The target is a DUF2019 domain-containing protein from Geobacter sp. DSM 9736, possibly a single domain of it: MSDEKVSRLQIRFTAAAKAHHDAIESMDEVRAVSHARLIEGLACSLRQLGDAGHGAVMALLACDEDAVAGMAAVCFIRSHTENSVAILRRLSEKHDLLGFRASVALERWEAGEWGP

The starting design is a 93-residue minibinder: MKMKSKKFDEFYERALKKLLKKIKNFPPEDQKILIKYLRFKAEIFAGFKPRINLDEEDVLTPEEEKELEEIQKDFSDEEMEKIFREALEEYLQ

Co-folded model of the target and the binder:
Amino acid sequence: MSDEKVSRLQIRFTAAAKAHHDAIESMDEVRAVSHARLIEGLACSLRQLGDAGHGAVMALLACDEDAVAGMAAVCFIRSHTENSVAILRRLSEKHDLLGFRASVALERWEAGEWGP
Amino acid sequence: MKMKSKKFDEFYERALKKLLKKIKNFPPEDQKILIKYLRFKAEIFAGFKPRINLDEEDVLTPEEEKELEEIQKDFSDEEMEKIFREALEEYLQ
Repeated sequence: MSDEKVSRLQIRFTAAAKAHHDAIESMDEVRAVSHARLIEGLACSLRQLGDAGHGAVMALLACDEDAVAGMAAVCFIRSHTENSVAILRRLSEKHDLLGFRASVALERWEAGEWGP
Repeated sequence: MKMKSKKFDEFYERALKKLLKKIKNFPPEDQKILIKYLRFKAEIFAGFKPRINLDEEDVLTPEEEKELEEIQKDFSDEEMEKIFREALEEYLQ
């Protein structure tokens, strides 16, 4: 039962992160906001699972899709700080919008609290 | 505001400068709404996590959204998008 729930959350997070990235690349703020809200809800659900969600979080952080790994890093930086920072640093070396967004996120994390 | 970024600020200032040049003859109240909209879009596109829930002053009110629809008859989303793409290209060079 919980394995199916965790798997569904991970799959939906992956799909939503890709869709969010597509919206960002298309400069479609309406779709970007919509997918970001879905991602926040999925991240909240994964956090609420505690240890049961840890494997899914680690898999998302290790995803070879940069848009997915980057979004997971931002969502889970408080609980998975070292892994998340490493991902954002790697992404920030890219010379594109995703790299720029990762570098801004990393600067905001290092400058102070992430916010509520 | 605890989520500071010099890279964000530099990107935003480039975009703002471009916007102000294009709207200098707009009514001041319309300029304020367009600048607020620019900031909203910048927060969405430059960060991985939208800040719509954290910075209420950056989110347009329903009244401001209605006013923006009228303003956009004279300053389209395409023009705003061009500003962001140009500012990003200049920043990434």

The site is mostly helical. The binder's first helix lies against target F100, S103, V104, E107 and R108, its second meets E29 and V33, and its fourth covers M27, L97 and F100. The loop after the second helix reaches target M71 and V74. All structures and changes in binding described here are computed predictions, and none has been checked by experiment. Each candidate is built from and compared with the reference, the best design so far.

## Candidate 1

What follows from F40→L/R51→M, in the binder's second helix and the loop after it?

The ranking is about the same. Binder F40 only grazes target E29 and V33, and leucine gives that up. Methionine brushes target R37, whereas R51 has no lasting partner. Only marginal contacts change, and the starting design remains the reference.

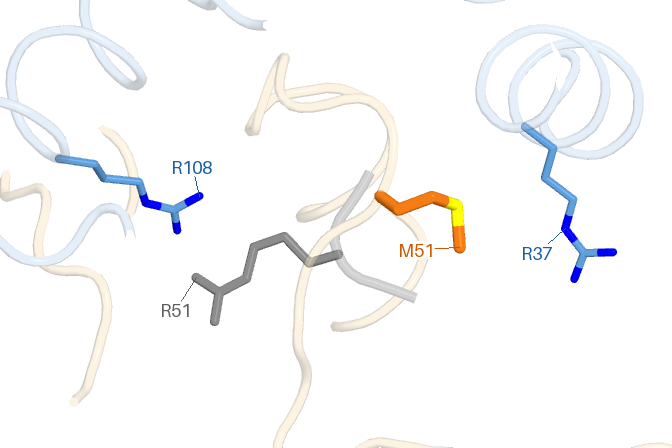
R51→M is shown with the old side chain in gray, the new one in orange, and target R37 and R108 in blue. In every panel, a dashed line is a polar contact in that particular model; the text goes by what most predictions agree on, which may be fewer bonds.

## Candidate 2

How does F45→D/I52→Q, in the same helix and loop, compare?

It ranks worse. Binder F45 rests against target I24, M27, D28 and E29. Aspartate keeps the backbone hydrogen bond to target R101 but loses most of that packing and brings a negative charge beside E29. Binder Y37 also loses its hydrogen bond to E29. Position 52 stays off the target, so the aspartate is the likelier cause.

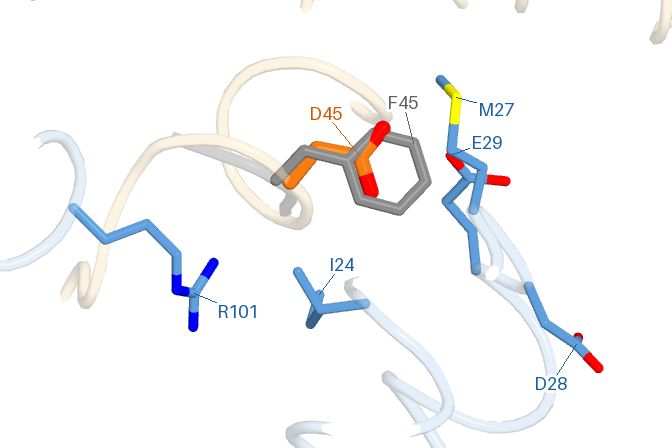
F45→D is shown with target I24, M27, D28, E29 and R101.

## Candidate 3

What about F45→Y/L88→Y, in the second and fourth helices?

The predicted effect is neutral. Binder Y45 gives up target I24 and D28 but stays against M27 and E29 and adds a hydrogen bond to the M27 backbone. Binder Y88 covers target L97 and F100, as leucine does. Both positions appear to accommodate an aromatic ring, but the reference is unchanged.

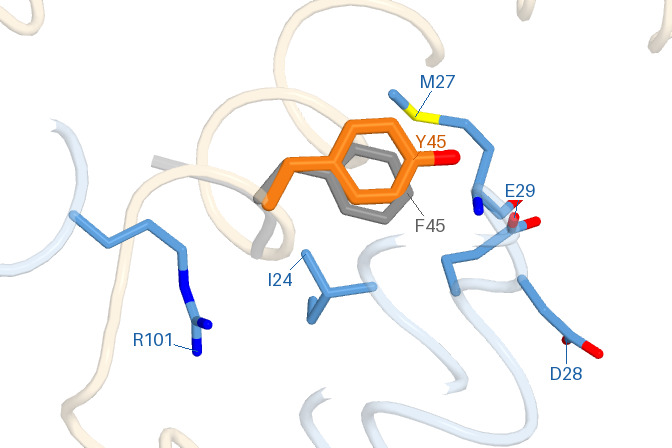
F45→Y appears beside target I24, M27, D28, E29 and R101.

## Candidate 4

Where does M3→F/L88→Q, in the N-terminal loop and fourth helix, rank?

It ranks worse than the reference. Binder F3 gains a backbone hydrogen bond to target R108, while binder F8 loses its packing there. Glutamine at 88 only skims target L97 and leaves F100. A polar amide probably suits that hydrophobic patch poorly, although neither substitution is tested alone.

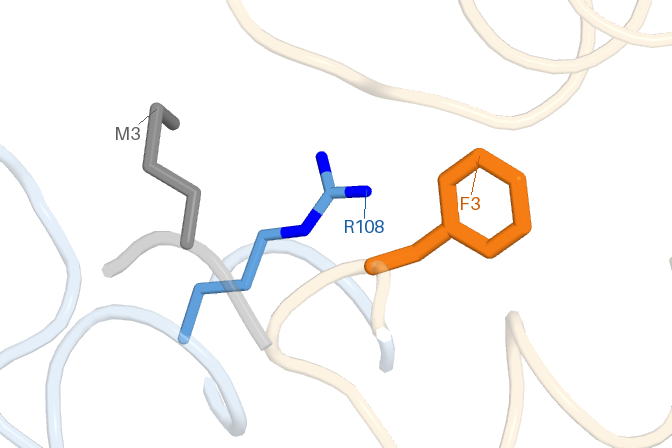
M3→F is shown near target R108, with the old binder laid onto the new pose.

## Candidate 5

Does K4→Y/K7→D, in the N-terminal loop and first helix, change the prediction?

The ranking hardly moves. Binder K7 lies along target S103 and E107. Aspartate hydrogen-bonds to S103 and keeps the backbone bond to E107, but puts two negative charges close together, so gain and cost may cancel. Binder Y4 makes only glancing contacts around target R108. Neither substitution is kept.

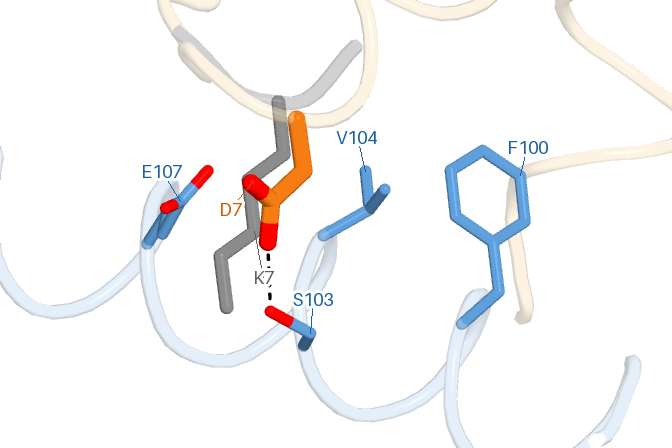
K7→D is drawn with target F100, S103, V104 and E107.

## Candidate 6

What happens with K41→N/G47→D, in the second helix and the loop just beyond?

The predicted effect is strongly negative. In the reference, binder K41 forms a salt bridge with target E29, and the G47 backbone hydrogen-bonds to target R101. The candidate cannot be placed reliably, so its contacts are unknown. Losing the charge pair could matter, as could replacing glycine, which permits tight turns and close approach.

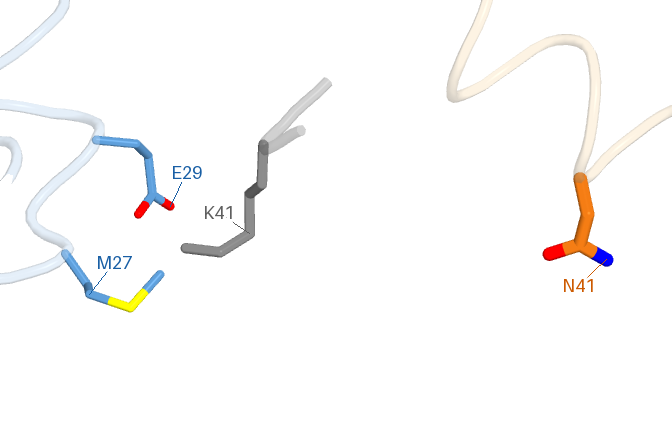
K41→N is shown with target M27 and E29, the variant laid onto the earlier design's pose.

## Candidate 7

How does the binder respond to F40→G/L54→Y, in the second helix and following loop?

It ranks about level with the reference, which stays. Glycine removes the faint contacts of F40 with target E29 and V33, and binder Y37 loses its hydrogen bond to E29. Neither residue at 54 engages the target consistently. As in candidate 1, the F40 ring looks dispensable.

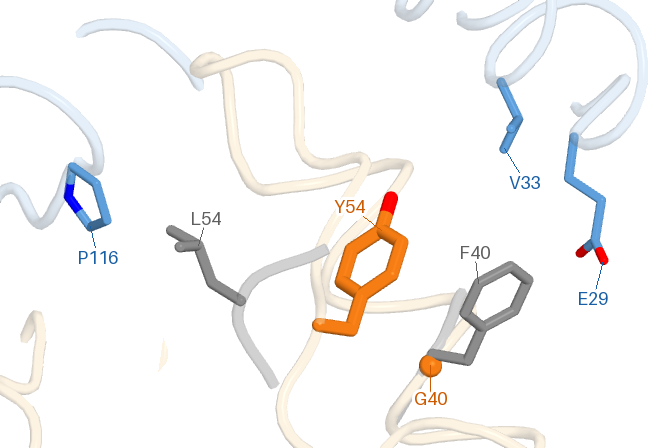
L54→Y and F40→G appear with target E29, V33 and P116.

## Candidate 8

What comes of P50→L/L88→F, in that loop and the fourth helix?

This candidate ranks better and becomes the reference. Binder P50 only just reaches target A36 and E40, whereas leucine settles among A36, I39, E40, M71 and C75. Binder F88 keeps target L97 and F100 and adds D96, while binder L92 moves from D96 to H95. Leucine filling a largely hydrophobic recess is a plausible explanation, though the two substitutions arrive together.

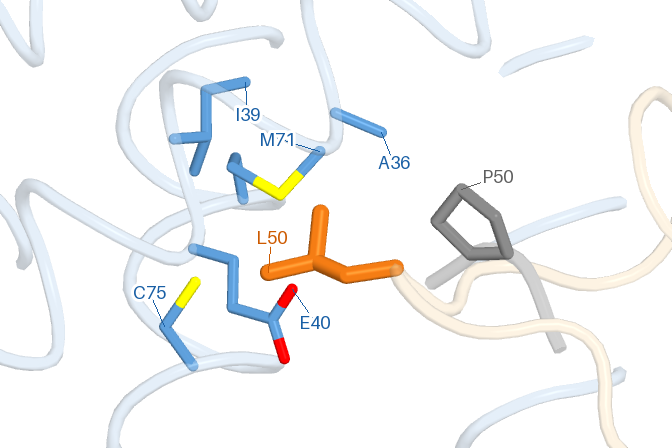
P50→L is shown among target A36, I39, E40, M71 and C75.

## Candidate 9

How do two loop substitutions, F48→P/I52→F, fare?

Together they rank worse. Binder F48 reaches target G70, M71, V74, L98 and R101, while the smaller proline meets V104 and A105 instead. Binder F52 gains target V33 and A36, and binder K49 hydrogen-bonds to the backbone of target W114. These gains may fall short of replacing the ring, but a cost from F52 cannot be excluded.

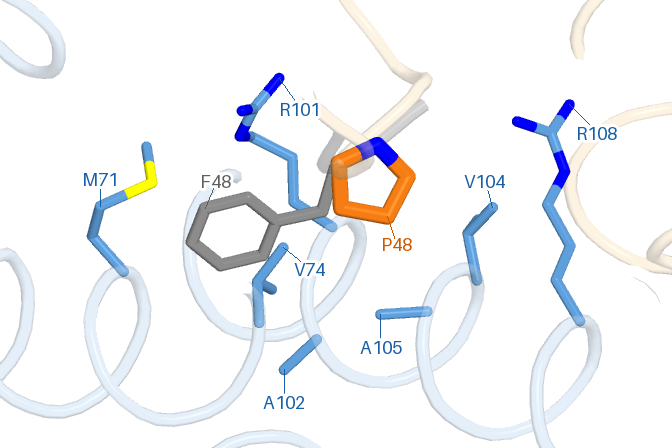
F48→P is drawn with target M71, V74, R101, A102, V104, A105 and R108.

## Candidate 10

What is predicted for F8→L/A46→D, in the first and second helices?

The effect is large and negative. Binder F8 sits against target V104 and R108, but leucine only brushes F100 and V104. Binder A46 lies on target F100, whereas aspartate pairs with R108. The pose shifts, and binder K7 loses its hold on target E107. The new salt bridge apparently cannot make up for the disturbed packing.

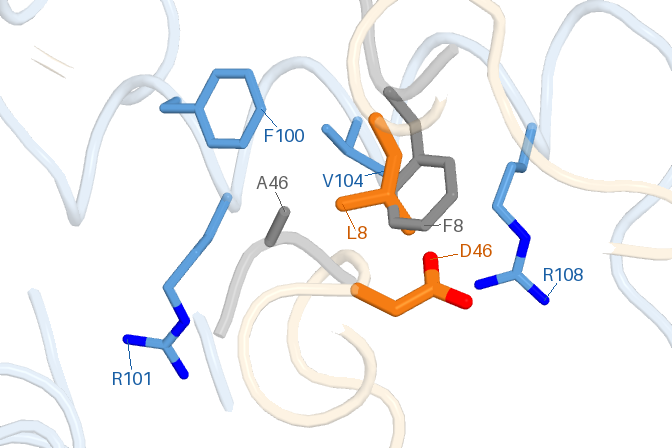
A46→D and F8→L appear with target F100, R101, V104 and R108.

## Candidate 11

Where does M1→R/L50→I, at the N-terminus and in the loop after the second helix, stand?

Its rank is essentially unchanged, and L50 is retained. Isoleucine keeps target E40, M71 and C75 but lets go of A36 and I39, suggesting some tolerance for shape. Arginine at position 1 loses only a faint contact with target E113.

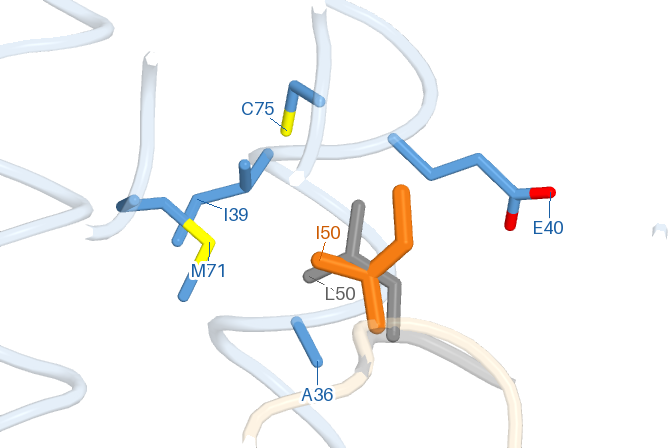
L50→I is shown among target A36, I39, E40, M71 and C75.

## Candidate 12

What does K41→A/F48→I do in the second helix and following loop?

The design ranks far worse. The salt bridge from binder K41 to target E29 disappears, and I48 retains only target M71 from the phenylalanine's surroundings. The binder adopts a different pose, with A41 against target I24 and R101. Shortening both side chains may remove what holds the original orientation.

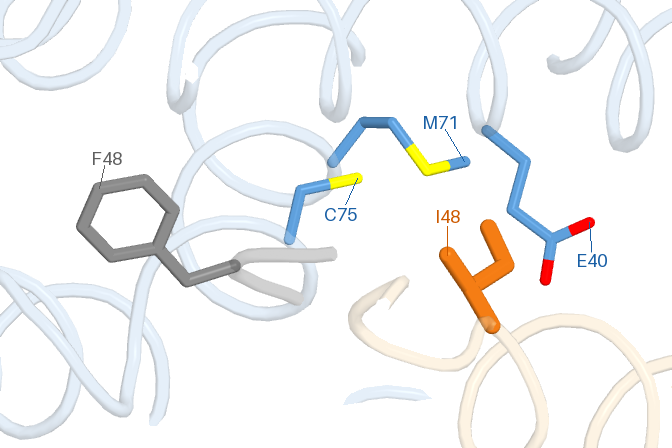
F48→I is shown with target E40, M71 and C75, the old binder laid onto the new pose.

## Candidate 13

How does K41→R/F88→L, in the second and fourth helices, compare?

The predicted effect is positive, and this becomes the reference. In place of lysine's salt bridge, binder R41 lies along target E29 and hydrogen-bonds to the backbone of M27, a contact suited to arginine's long reach and multiple donors. Binder L88, the original residue, keeps target L97 and F100. Binder L92 regains target D96, and binder F45 trades target I24 and E29 for L97. The contributions of the two substitutions cannot be separated.

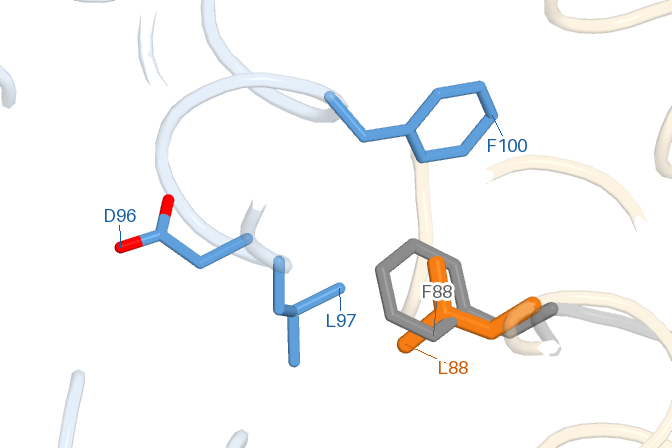
F88→L appears beside target D96, L97 and F100.

## Candidate 14

What results from the adjacent loop substitutions F48→P/K49→D?

The predicted effect is about neutral, so the reference stands. Proline again leaves the pocket around target M71, now resting on V104, A105, R108 and W114. Binder K49 only grazes target V74, while aspartate hydrogen-bonds to W114. These contacts may compensate for the ring. Read alongside candidate 9, this suggests that the cost of proline depends on the surrounding sequence.

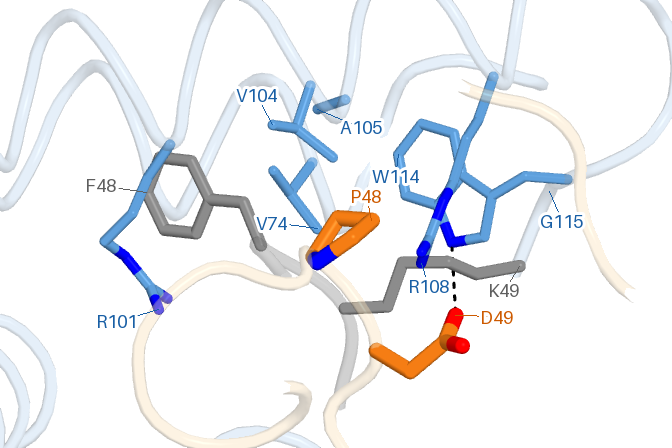
F48→P and K49→D are drawn with target V74, R101, V104, A105, R108, W114 and G115.

## Candidate 15

What about F48→K/L50→V in the same loop?

This pair ranks worse. Lysine vacates the phenylalanine's pocket and merely skims target R108, plausibly because burying a charge is costly. Valine keeps target A36, E40 and M71 but falls short of I39 and C75. Both positions lose hydrophobic contact, so either could contribute.

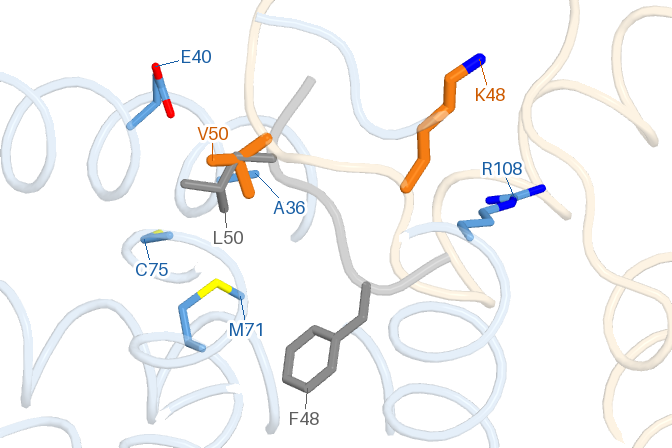
F48→K and L50→V are shown with target A36, E40, M71, C75 and R108, the old binder laid onto the new pose.

## Candidate 16

How does G47→V/F84→L, in the loop and fourth helix, fare?

It ranks much worse. In the reference, binder G47 lightly contacts target R101, V104 and R108, and binder F84 rests on target M27. No dependable pose emerges for the candidate, so contacts cannot explain the result. Candidate 6 also replaces G47 and fares similarly, hinting that the loop needs glycine, though both carry a second substitution.

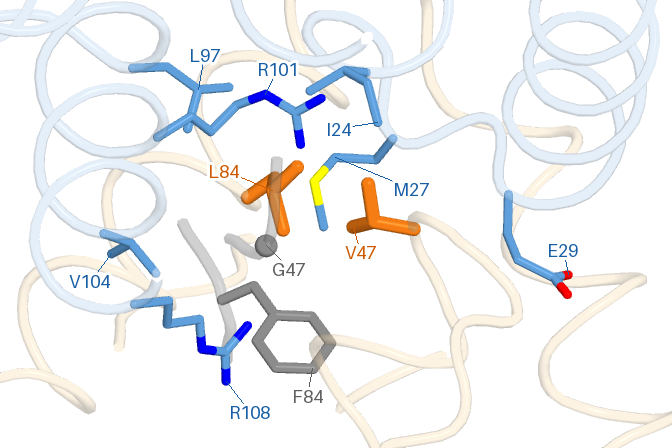
G47→V and F84→L are shown with target I24, M27, E29, L97, R101, V104 and R108, the variant laid onto the earlier design's pose.

## What the predictions favor

The best design overall is candidate 13, which differs from the start by K41→R/P50→L, ranks better than it and has a confidently predicted interface: MKMKSKKFDEFYERALKKLLKKIKNFPPEDQKILIKYLRFRAEIFAGFKLRINLDEEDVLTPEEEKELEEIQKDFSDEEMEKIFREALEEYLQ

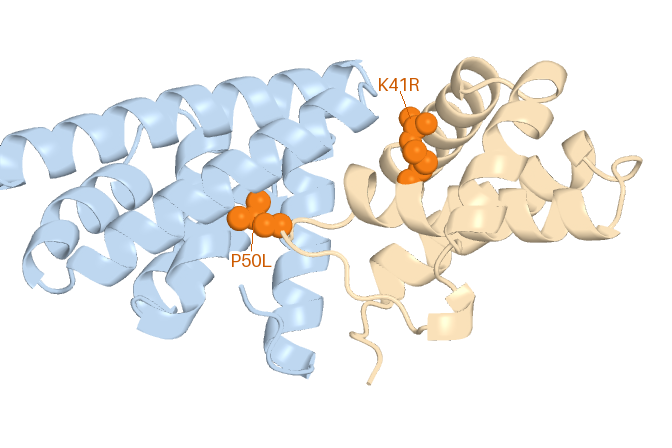
The final complex is shown with the target in pale blue, the binder in pale orange, and the side chains changed by K41→R/P50→L as orange spheres.

The predictions favor hydrophobic side chains in the loop after the binder's second helix: phenylalanine at 48 against target M71, V74 and L98, and leucine or isoleucine at 50 near target M71 and C75. Proline at 48 holds level only in the candidate that also has D49 and R41. They also favor an aromatic ring at binder position 45 beside target M27, and leucine or an aromatic residue at 88 over target L97 and F100.

At binder position 41, the preference appears to be a long, positive side chain near target E29, with arginine in the best design. Binder F8, A46 and G47 are best retained, although the evidence comes from paired substitutions. Positions 1, 4, 7, 40, 51 and 54 tolerate the changes tried. The predictions argue against aspartate at binder positions 45 to 47, valine at 47, lysine at 48, glutamine at 88, and shortening 41 and 48 together.